# Nanobody variants against a Protochlamydia DUF4296 protein

Our target was the DUF4296 domain-containing protein from Protochlamydia.

Target sequence: MNRYRHVFFLIGCFLFLTSCGPKSLEDYKEEGKGITRSLIQELREIRNRDQLLASTSLLQKRFDQLVFVMIGAREFQYKYPNMESHELTLADHELSDKLRIELNRIYHIEGAKQIIEKCQEMALNRLDACEKKLSK

Starting nanobody, with each chain numbered sequentially: QVQLVESGGGVVQPGRSLRLSCAASGFSVSTYDMGWYRQAPGKQRELVAYISTLFNSIRYADSVKGRFTISRDNSKNTMYLQMNSLKPEDTAVYYCARLNFFSGDAAYWGQGTQVTVSS

Co-folded model of the target and the binder:
């Protein structure tokens, strides 16, 4: 109970400080794009294994943030299934391509695939748990 | 366990259409990045189309843009590739794949389905 009470208060504070939190699938998309741009910039700084190892905590945080937004969008779409219509823009394609290009570049660093997959492990487990919950 | 089973391949004349299906089990098709690949005889396997859970963004190889459409049906846990205006150069074994999280690399593959476009 205390965990959910604290989370609820934090969410409420964010809603009062700026433009409100996510209210639509487009809002989740915009949050995800911001996190993705930050992640792309951070990935561009990684040129070798030592730099990758030095970045693992930051990368794990970014993957966790992205999955949190994706879970929110999935739960919203499950609750409002007829509101999900979404047209891809050139900017959506370019941003997704940039992330994929940077991750694939880093995957060619010796041992990087295993390191990156370790950074993603907790995020993937949450996404899988969300899928199982929503499939009921 | 993660399984991917392709179906819908066959022999068709140029200009005709086929719809490939990829039935998934062990995960939701809407949760992971997924793609269609193809391998023609004597060539390397190439990406044809993919769909990312990040923004639901879709990408096509230039050779298939405007002719092929990737989609997902969450209720059937199935991904599709609608292939219109087929050409002899589309002849290949087509594979569906579950990709690594946010990367373009495939982690799990289906068995493949043959598509042959000939007169």
């Amino acid at each position: 109970m205390n965990r959910y009470r604290h989370v609820f208060f934090l969410i409420g504070c964010f809603l009062f400080l700026t433009s409100c939190g996510p209210k639509s699938l487009e809002d989740y998309k915009e949050e995800g794009k911001g996190i993705t741009r930050s992640l792309i910039q951070e990935l561009r700084e990684i040129r070798n294994r030592d730099q990758l190892l030095a970045s693992t905590s930051l990368l794990q945080k970014r993957f966790d943030q992205l999955v949190f937004v994706m879970i929110g969008a999935r739960e919203f779409q499950y609750k409002y299934p007829n509101m999900e219509s979404h047209e891809l823009t050139l900017a959506d394609h370019e941003l997704s391509d940039k992330l994929r290009i940077e991750l694939n570049r880093i995957y060619h660093i010796e041992g990087a695939k295993q390191i990156i997959e370790k950074c993603q492990e907790m995020a993937l487990n949450r996404l899988d748990a969300c899928e199982k919950k929503l499939s009921k | 366990q993660v399984q991917l089973v392709e179906s819908g391949g066959g022999v068709v004349q140029p200009g005709r259409s086929l719809r490939l299906s990829c039935a998934a089990s062990g995960f939701s098709v809407s949760t992971y990045d997924m793609g269609w690949y193809r391998q023609a005889p004597g060539k390397q396997r190439e990406l044809v189309a993919y769909i990312s859970t990040l923004f639901n963004s879709i990408r096509y190889a230039d050779s298939v843009k405007g002719r092929f459409t990737i989609s997902r049906d969450n209720s059937k846990n199935t991904m599709y590739l609608q292939m219109n205006s087929l050409k002899p150069e589309d002849t290949a074994v087509y594979y569906c794949a579950r990709l690594n999280f946010f990367s373009g690399d495939a982690a799990y593959w289906g068995q493949g389905t043959q598509v042959t476009v000939s007169s």

Every structure and binding outcome here came from computation, not from experiment.

## Design 1: I58L

We began in the binder's CDR2 with I58L, where isoleucine only grazed target L88 and H93. Introducing this mutation lowered predicted binding, and the parent sequence, our best so far, stayed in place. No reliable pose emerged, and such faint contacts did not explain the loss.

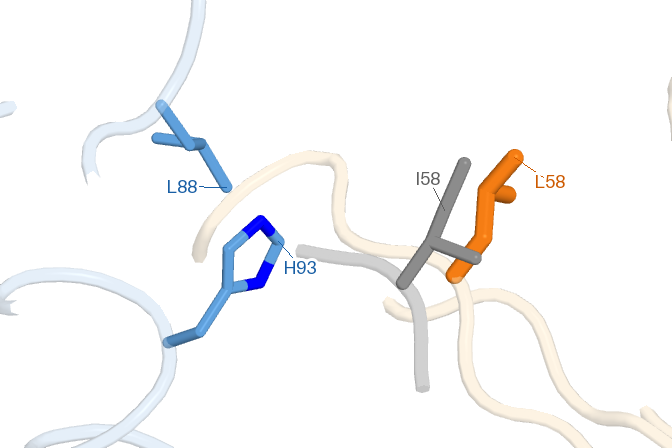
I58L beside target L88 and H93, with the old side chain gray, the new one orange and target residues blue. In every panel, a dashed line is a polar contact in that particular model; the description keeps to bonds found in a majority of the models.

## Design 2: T31H

In CDR1, T31H replaced a threonine resting against target L127. Compared with the parent sequence, it produced looser predicted binding and was dropped. The binder could not be placed with confidence, perhaps because the histidine ring needed too much room.

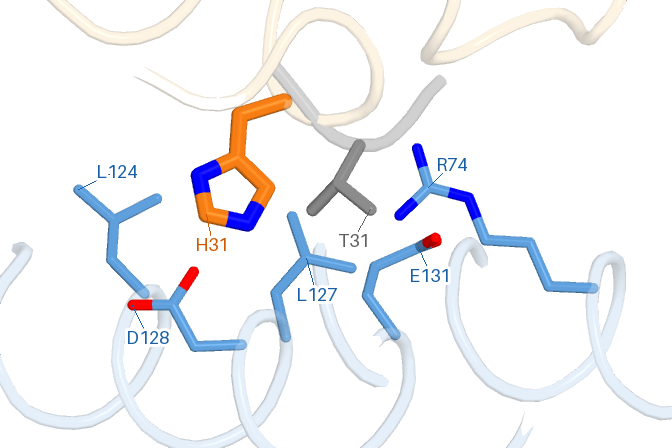
T31H with target R74, L124, L127, D128 and E131.

## Design 3: I58A+N100D

Next came I58A+N100D. Binder I58 lay lightly against target L88 and H93, while binder N100, in CDR3, skimmed target Y107, K113 and E117. Following these mutations, the complex showed impaired predicted binding, and neither was kept. The pose was uncertain, and we could not separate the shortened side chain from the added charge.

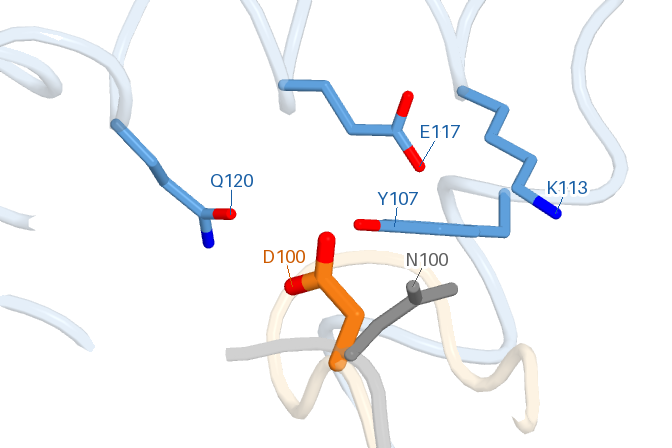
N100D laid onto the parent's pose, near target Y107, K113, E117 and Q120.

## Design 4: T31V

T31V exchanged a hydroxyl for a methyl on the CDR1 residue touching target L127. Set against the parent sequence, it roughly matched it in predicted binding, so threonine stayed. In a shifted pose, valine met target L127 and E131, and binder S30 gained a hydrogen bond to that glutamate. Valine's similar size probably let it fit where histidine had not.

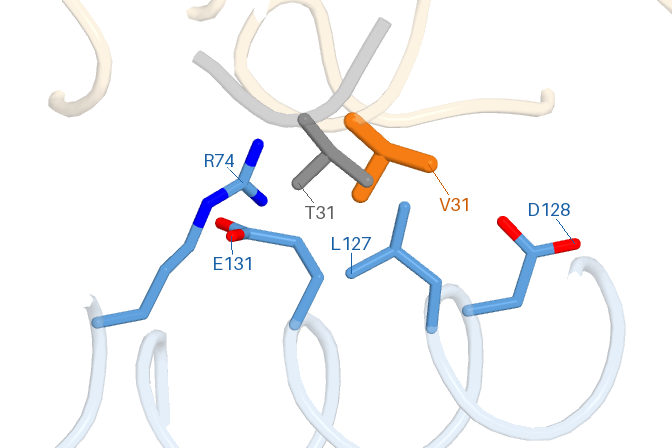
T31V with target R74, L127, D128 and E131.

## Design 5: F102W

F102W enlarged a CDR3 ring that sat against a hydrophobic patch on the target's helices, formed by F63, L66, M70 and L99. The mutation made the nanobody bind worse in the prediction and was set aside. There was no dependable pose to inspect, though tryptophan may have been too bulky for the space.

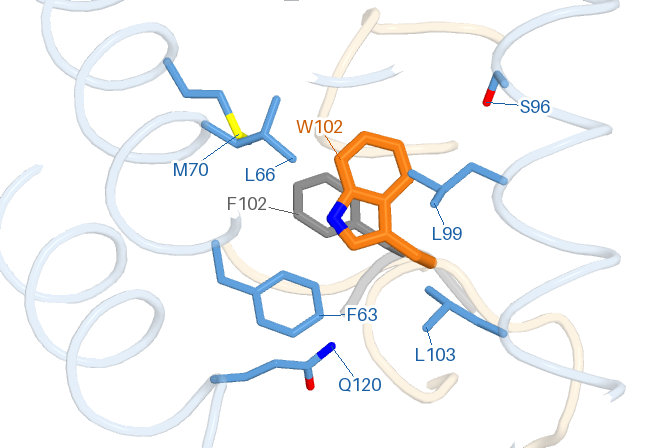
F102W among target F63, L66, M70, L99 and L103.

## Design 6: F55H+F101W

F55H+F101W altered two aromatic residues. In CDR2, F55 lay along target K29, G32 and K33. In CDR3, F101 contacted target V67, Q120 and L124, with a backbone hydrogen bond to Q120.

Introducing the pair reduced predicted binding, so both phenylalanines stayed. No convincing pose was found. The more polar ring at 55, the larger ring at 101, or both could have been responsible.

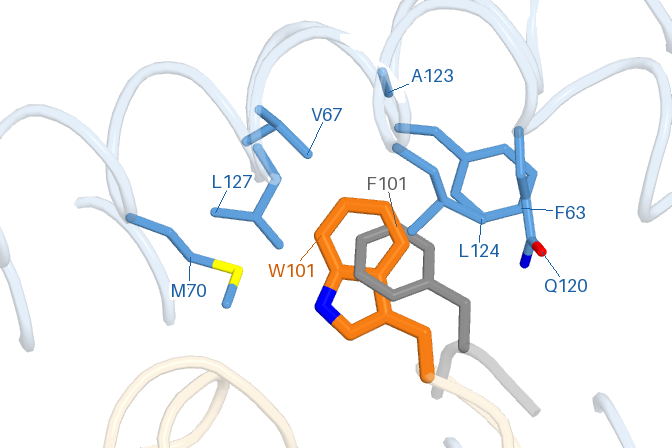
F101W among target F63, V67, M70, Q120 and L124.

## Design 7: D105L

D105L removed a negative charge from CDR3, where aspartate only brushed target N104 and Y107. Relative to the parent sequence, it gave looser computed binding and was not adopted. The binder's placement was unresolved, and the old contacts offered no clear reason.

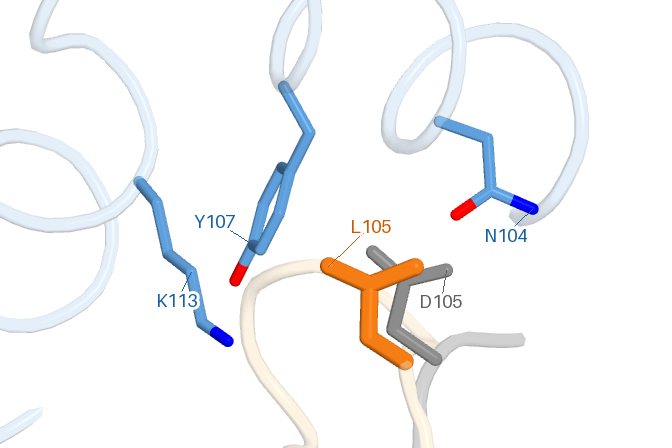
D105L laid onto the parent's pose, beside target N104, Y107 and K113.

## Design 8: Y50W

Y50W replaced a CDR2 tyrosine that both leaned on target R100 and hydrogen-bonded to it. After this mutation, the modelled complex showed weaker binding, and tyrosine was retained. No trustworthy pose resulted. Tryptophan is larger and lacks the hydroxyl, so it plausibly could not engage the arginine in the same way.

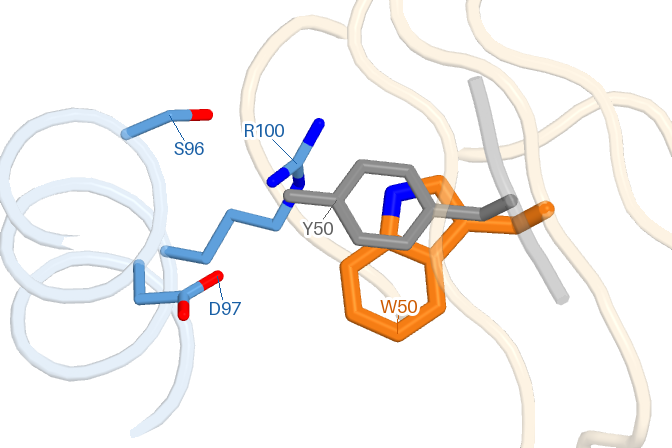
Y50W with target S96, D97 and R100.

## Design 9: F102G

F102G removed the CDR3 side chain lying against target F63, L66, M70 and L99. In predicted binding, this design far outperformed the parent sequence and took its place.

The pose shifted, leaving glycine in only light contact with target L99, R100 and L103. Meanwhile, binder F101 gained packing against target M70, and binder D105 against target Y107. Why would losing hydrophobic contacts help? Taken with the tryptophan result, this suggested that a ring at 102 obstructed a better seating of the loop. Glycine's backbone freedom may also have contributed.

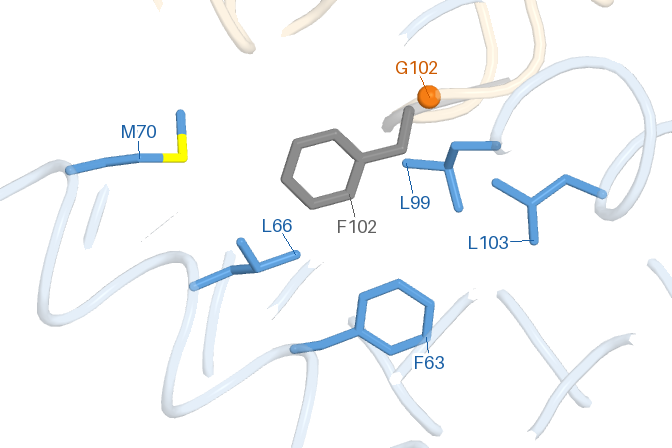
F102G with target F63, L66, M70, L99 and L103.

## Design 10: N56E+D105L

On that background came N56E+D105L. In CDR2, N56 scarcely reached target L88. Binder D105 now rested on target Y107 and formed a salt bridge with target K113. Together, the mutations made the nanobody bind better in the prediction, and both entered the parent sequence.

Binder E56 just reached target R74, while L105 packed against target N104 and Y107. Binder F101 picked up target L66 but lost its backbone hydrogen bond to target Q120. Leucine plausibly suited the tyrosine ring, and glutamate the nearby positive charge. Remember, though, that D105L alone had fared worse in design 7. Either the shifted pose changed its value or N56E supplied the gain, and neither could take sole credit.

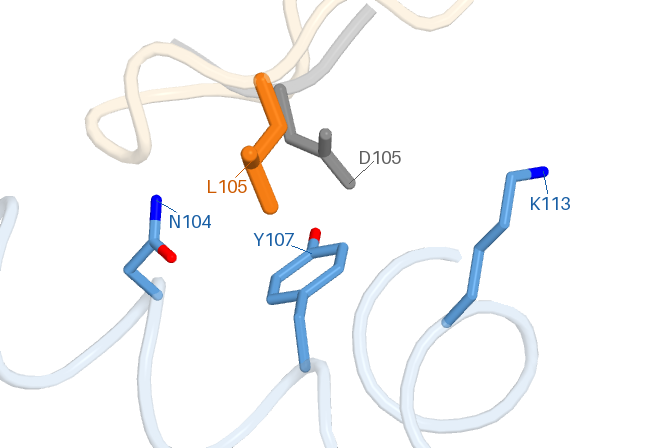
D105L with target N104, Y107 and K113.

## Design 11: G104D

G104D added an acidic side chain to CDR3, where glycine made only glancing contact with target R100. Introducing it raised predicted binding, and this design became the parent sequence.

The aspartate packed against target R100 and N104, forming a salt bridge with the first and both backbone and side-chain hydrogen bonds with the second. Binder D33 also gained a salt bridge to target R100, and binder N100 gained hydrogen bonds to target Y107 and E117, although binder L105 lost its packing on target N104. The likely benefit was a better charge match around the target's arginine, supported by a wider polar network.

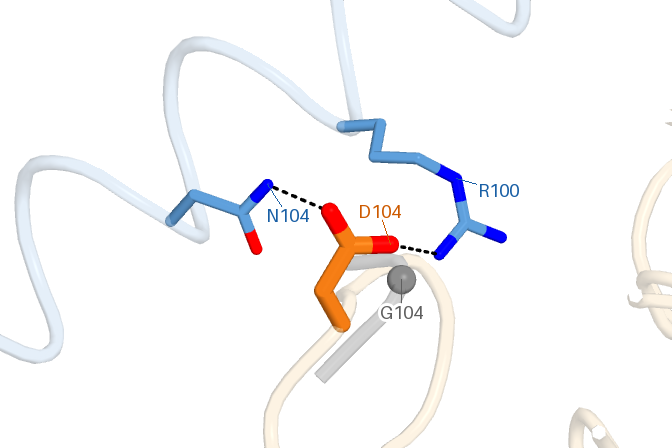
G104D with target R100 and N104.

## Design 12: S30Y+T31V

S30Y+T31V took us back to CDR1. Binder S30 touched target E131, while T31 lay against target L127 and D128 and hydrogen-bonded to the latter. Following the pair, the complex showed greatly impaired predicted binding, and the parent sequence stood.

Binder Y30 contacted target R74 and E131, with a backbone hydrogen bond to R74, and V31 met target L124, L127 and D128. CDR3 gained some contacts too. However, binder S28 and position 31 lost their hydrogen bonds to target D128, D33 lost its salt bridge to target R100, and F55 left target L95. Those losses probably outweighed the gains. Valine had been tolerated in design 4, but on a different parent, so we could not blame tyrosine alone.

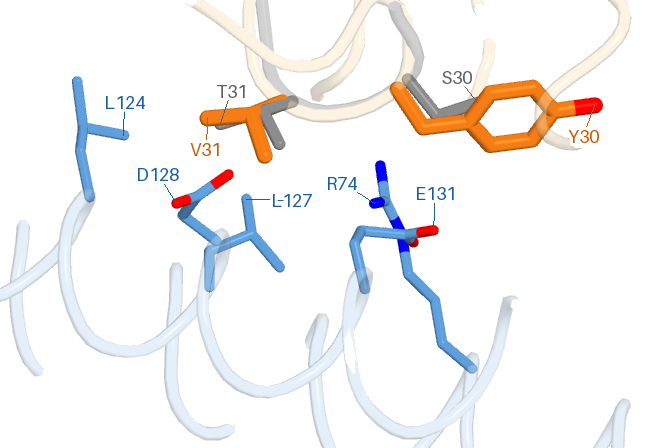
S30Y+T31V with target R74, L124, L127, D128 and E131.

## Design 13: L54F

L54F put an aromatic ring where a CDR2 leucine rested on target L66. Compared with the parent sequence, it produced far looser predicted binding and was discarded. Phenylalanine still touched target L66, so the contacts did not explain the drop. A rigid, flat ring may simply have fitted less well.

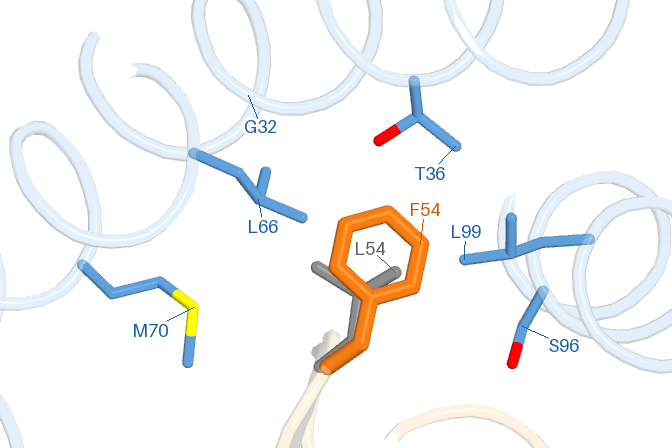
L54F among target T36, L66, M70, S96 and L99.

## Design 14: L105W

L105W enlarged the CDR3 residue lying against target Y107 and K113. In predicted binding, this design about equalled the parent sequence, and leucine stayed. Tryptophan kept both partners. Binder S52 gained a hydrogen bond to target S96, and binder F101 gained packing and a backbone hydrogen bond with target Q120. The site apparently had room for the bulk, but the extra contacts brought no clear advantage.

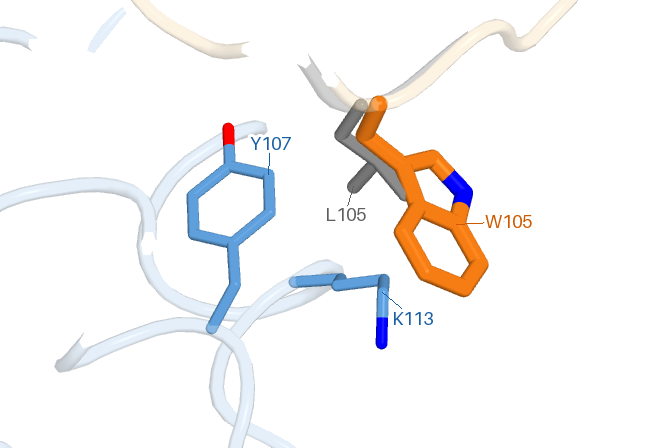
L105W beside target Y107 and K113.

## Design 15: S103Y

S103Y replaced a CDR3 serine that touched target Y107 and made a backbone hydrogen bond to target R100. The mutation made the nanobody bind far worse in the prediction and was not kept. No pose could be assigned reliably. A large ring here may have crowded the loop away from the target helix.

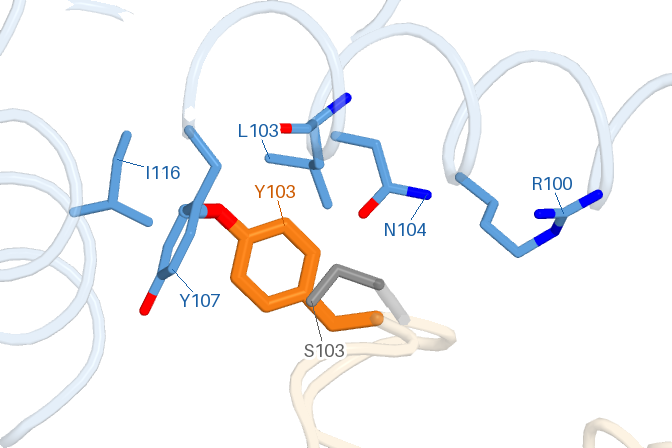
S103Y among target R100, L103, N104, Y107 and I116.

## Design 16: L54I+F55P

L54I+F55P changed neighbours in CDR2. Binder L54 contacted target L66, and F55 spread across target K29, G32, K33 and L95. Introducing both sharply lowered predicted binding, leaving the parent sequence unchanged.

Isoleucine reached target L66 and M70, while proline traded the phenylalanine's partners for target T36, S96 and L99. Despite some new packing elsewhere, binder T53 lost target M70, and binder N100 lost its hydrogen bonds to target Y107 and E117. Removing the aromatic surface and constraining the backbone were plausible costs, but L54I could also have contributed.

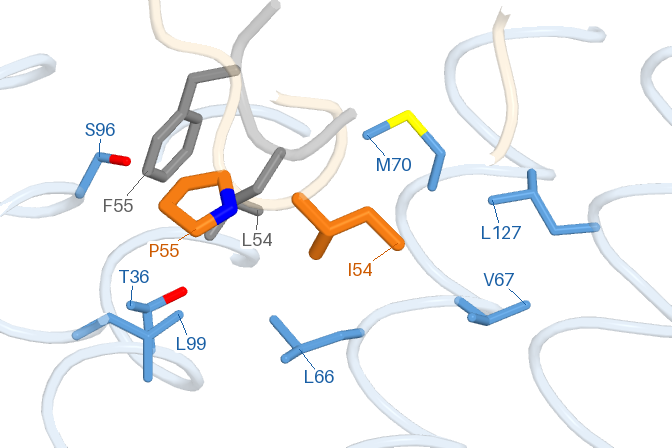
L54I+F55P with target T36, L66, M70, S96 and L99.

## What the predictions favored

The best overall was design 11, which carried N56E+F102G+G104D+D105L and was predicted to bind far better than the start.

Its sequence: QVQLVESGGGVVQPGRSLRLSCAASGFSVSTYDMGWYRQAPGKQRELVAYISTLFESIRYADSVKGRFTISRDNSKNTMYLQMNSLKPEDTAVYYCARLNFGSDLAAYWGQGTQVTVSS

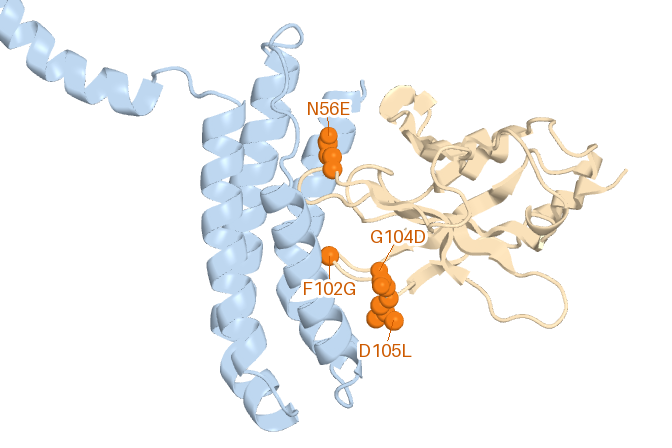
The whole final complex, with the target pale blue, the binder pale orange and side chains that differ from the start as orange spheres.

So what did this target want? The predictions favored hydrophobic side chains against its helices: binder F101 on target F63, L66, M70 and L124, binder L54 on target L66, and binder F55 along target K29, G32, K33 and L95. At binder 105, leucine and tryptophan served about equally against target Y107 and K113, although leucine was favored only alongside G102 and E56.

They also favored polar partners for the target's charges. Binder D104, D33 and Y50 gathered around target R100. In the final model, binder E56 and R59 formed salt bridges with target R74 and D97 respectively, binder T31 hydrogen-bonded to target D128, and binder N100 to target Y107 and E117.

The predictions disfavored larger rings at binder 31, 50 and 54, leucine at 58, and both mutation pairs that removed F55. Above all, they favored keeping the middle of CDR3 small, with glycine at 102, serine at 103 and no aromatic ring at either.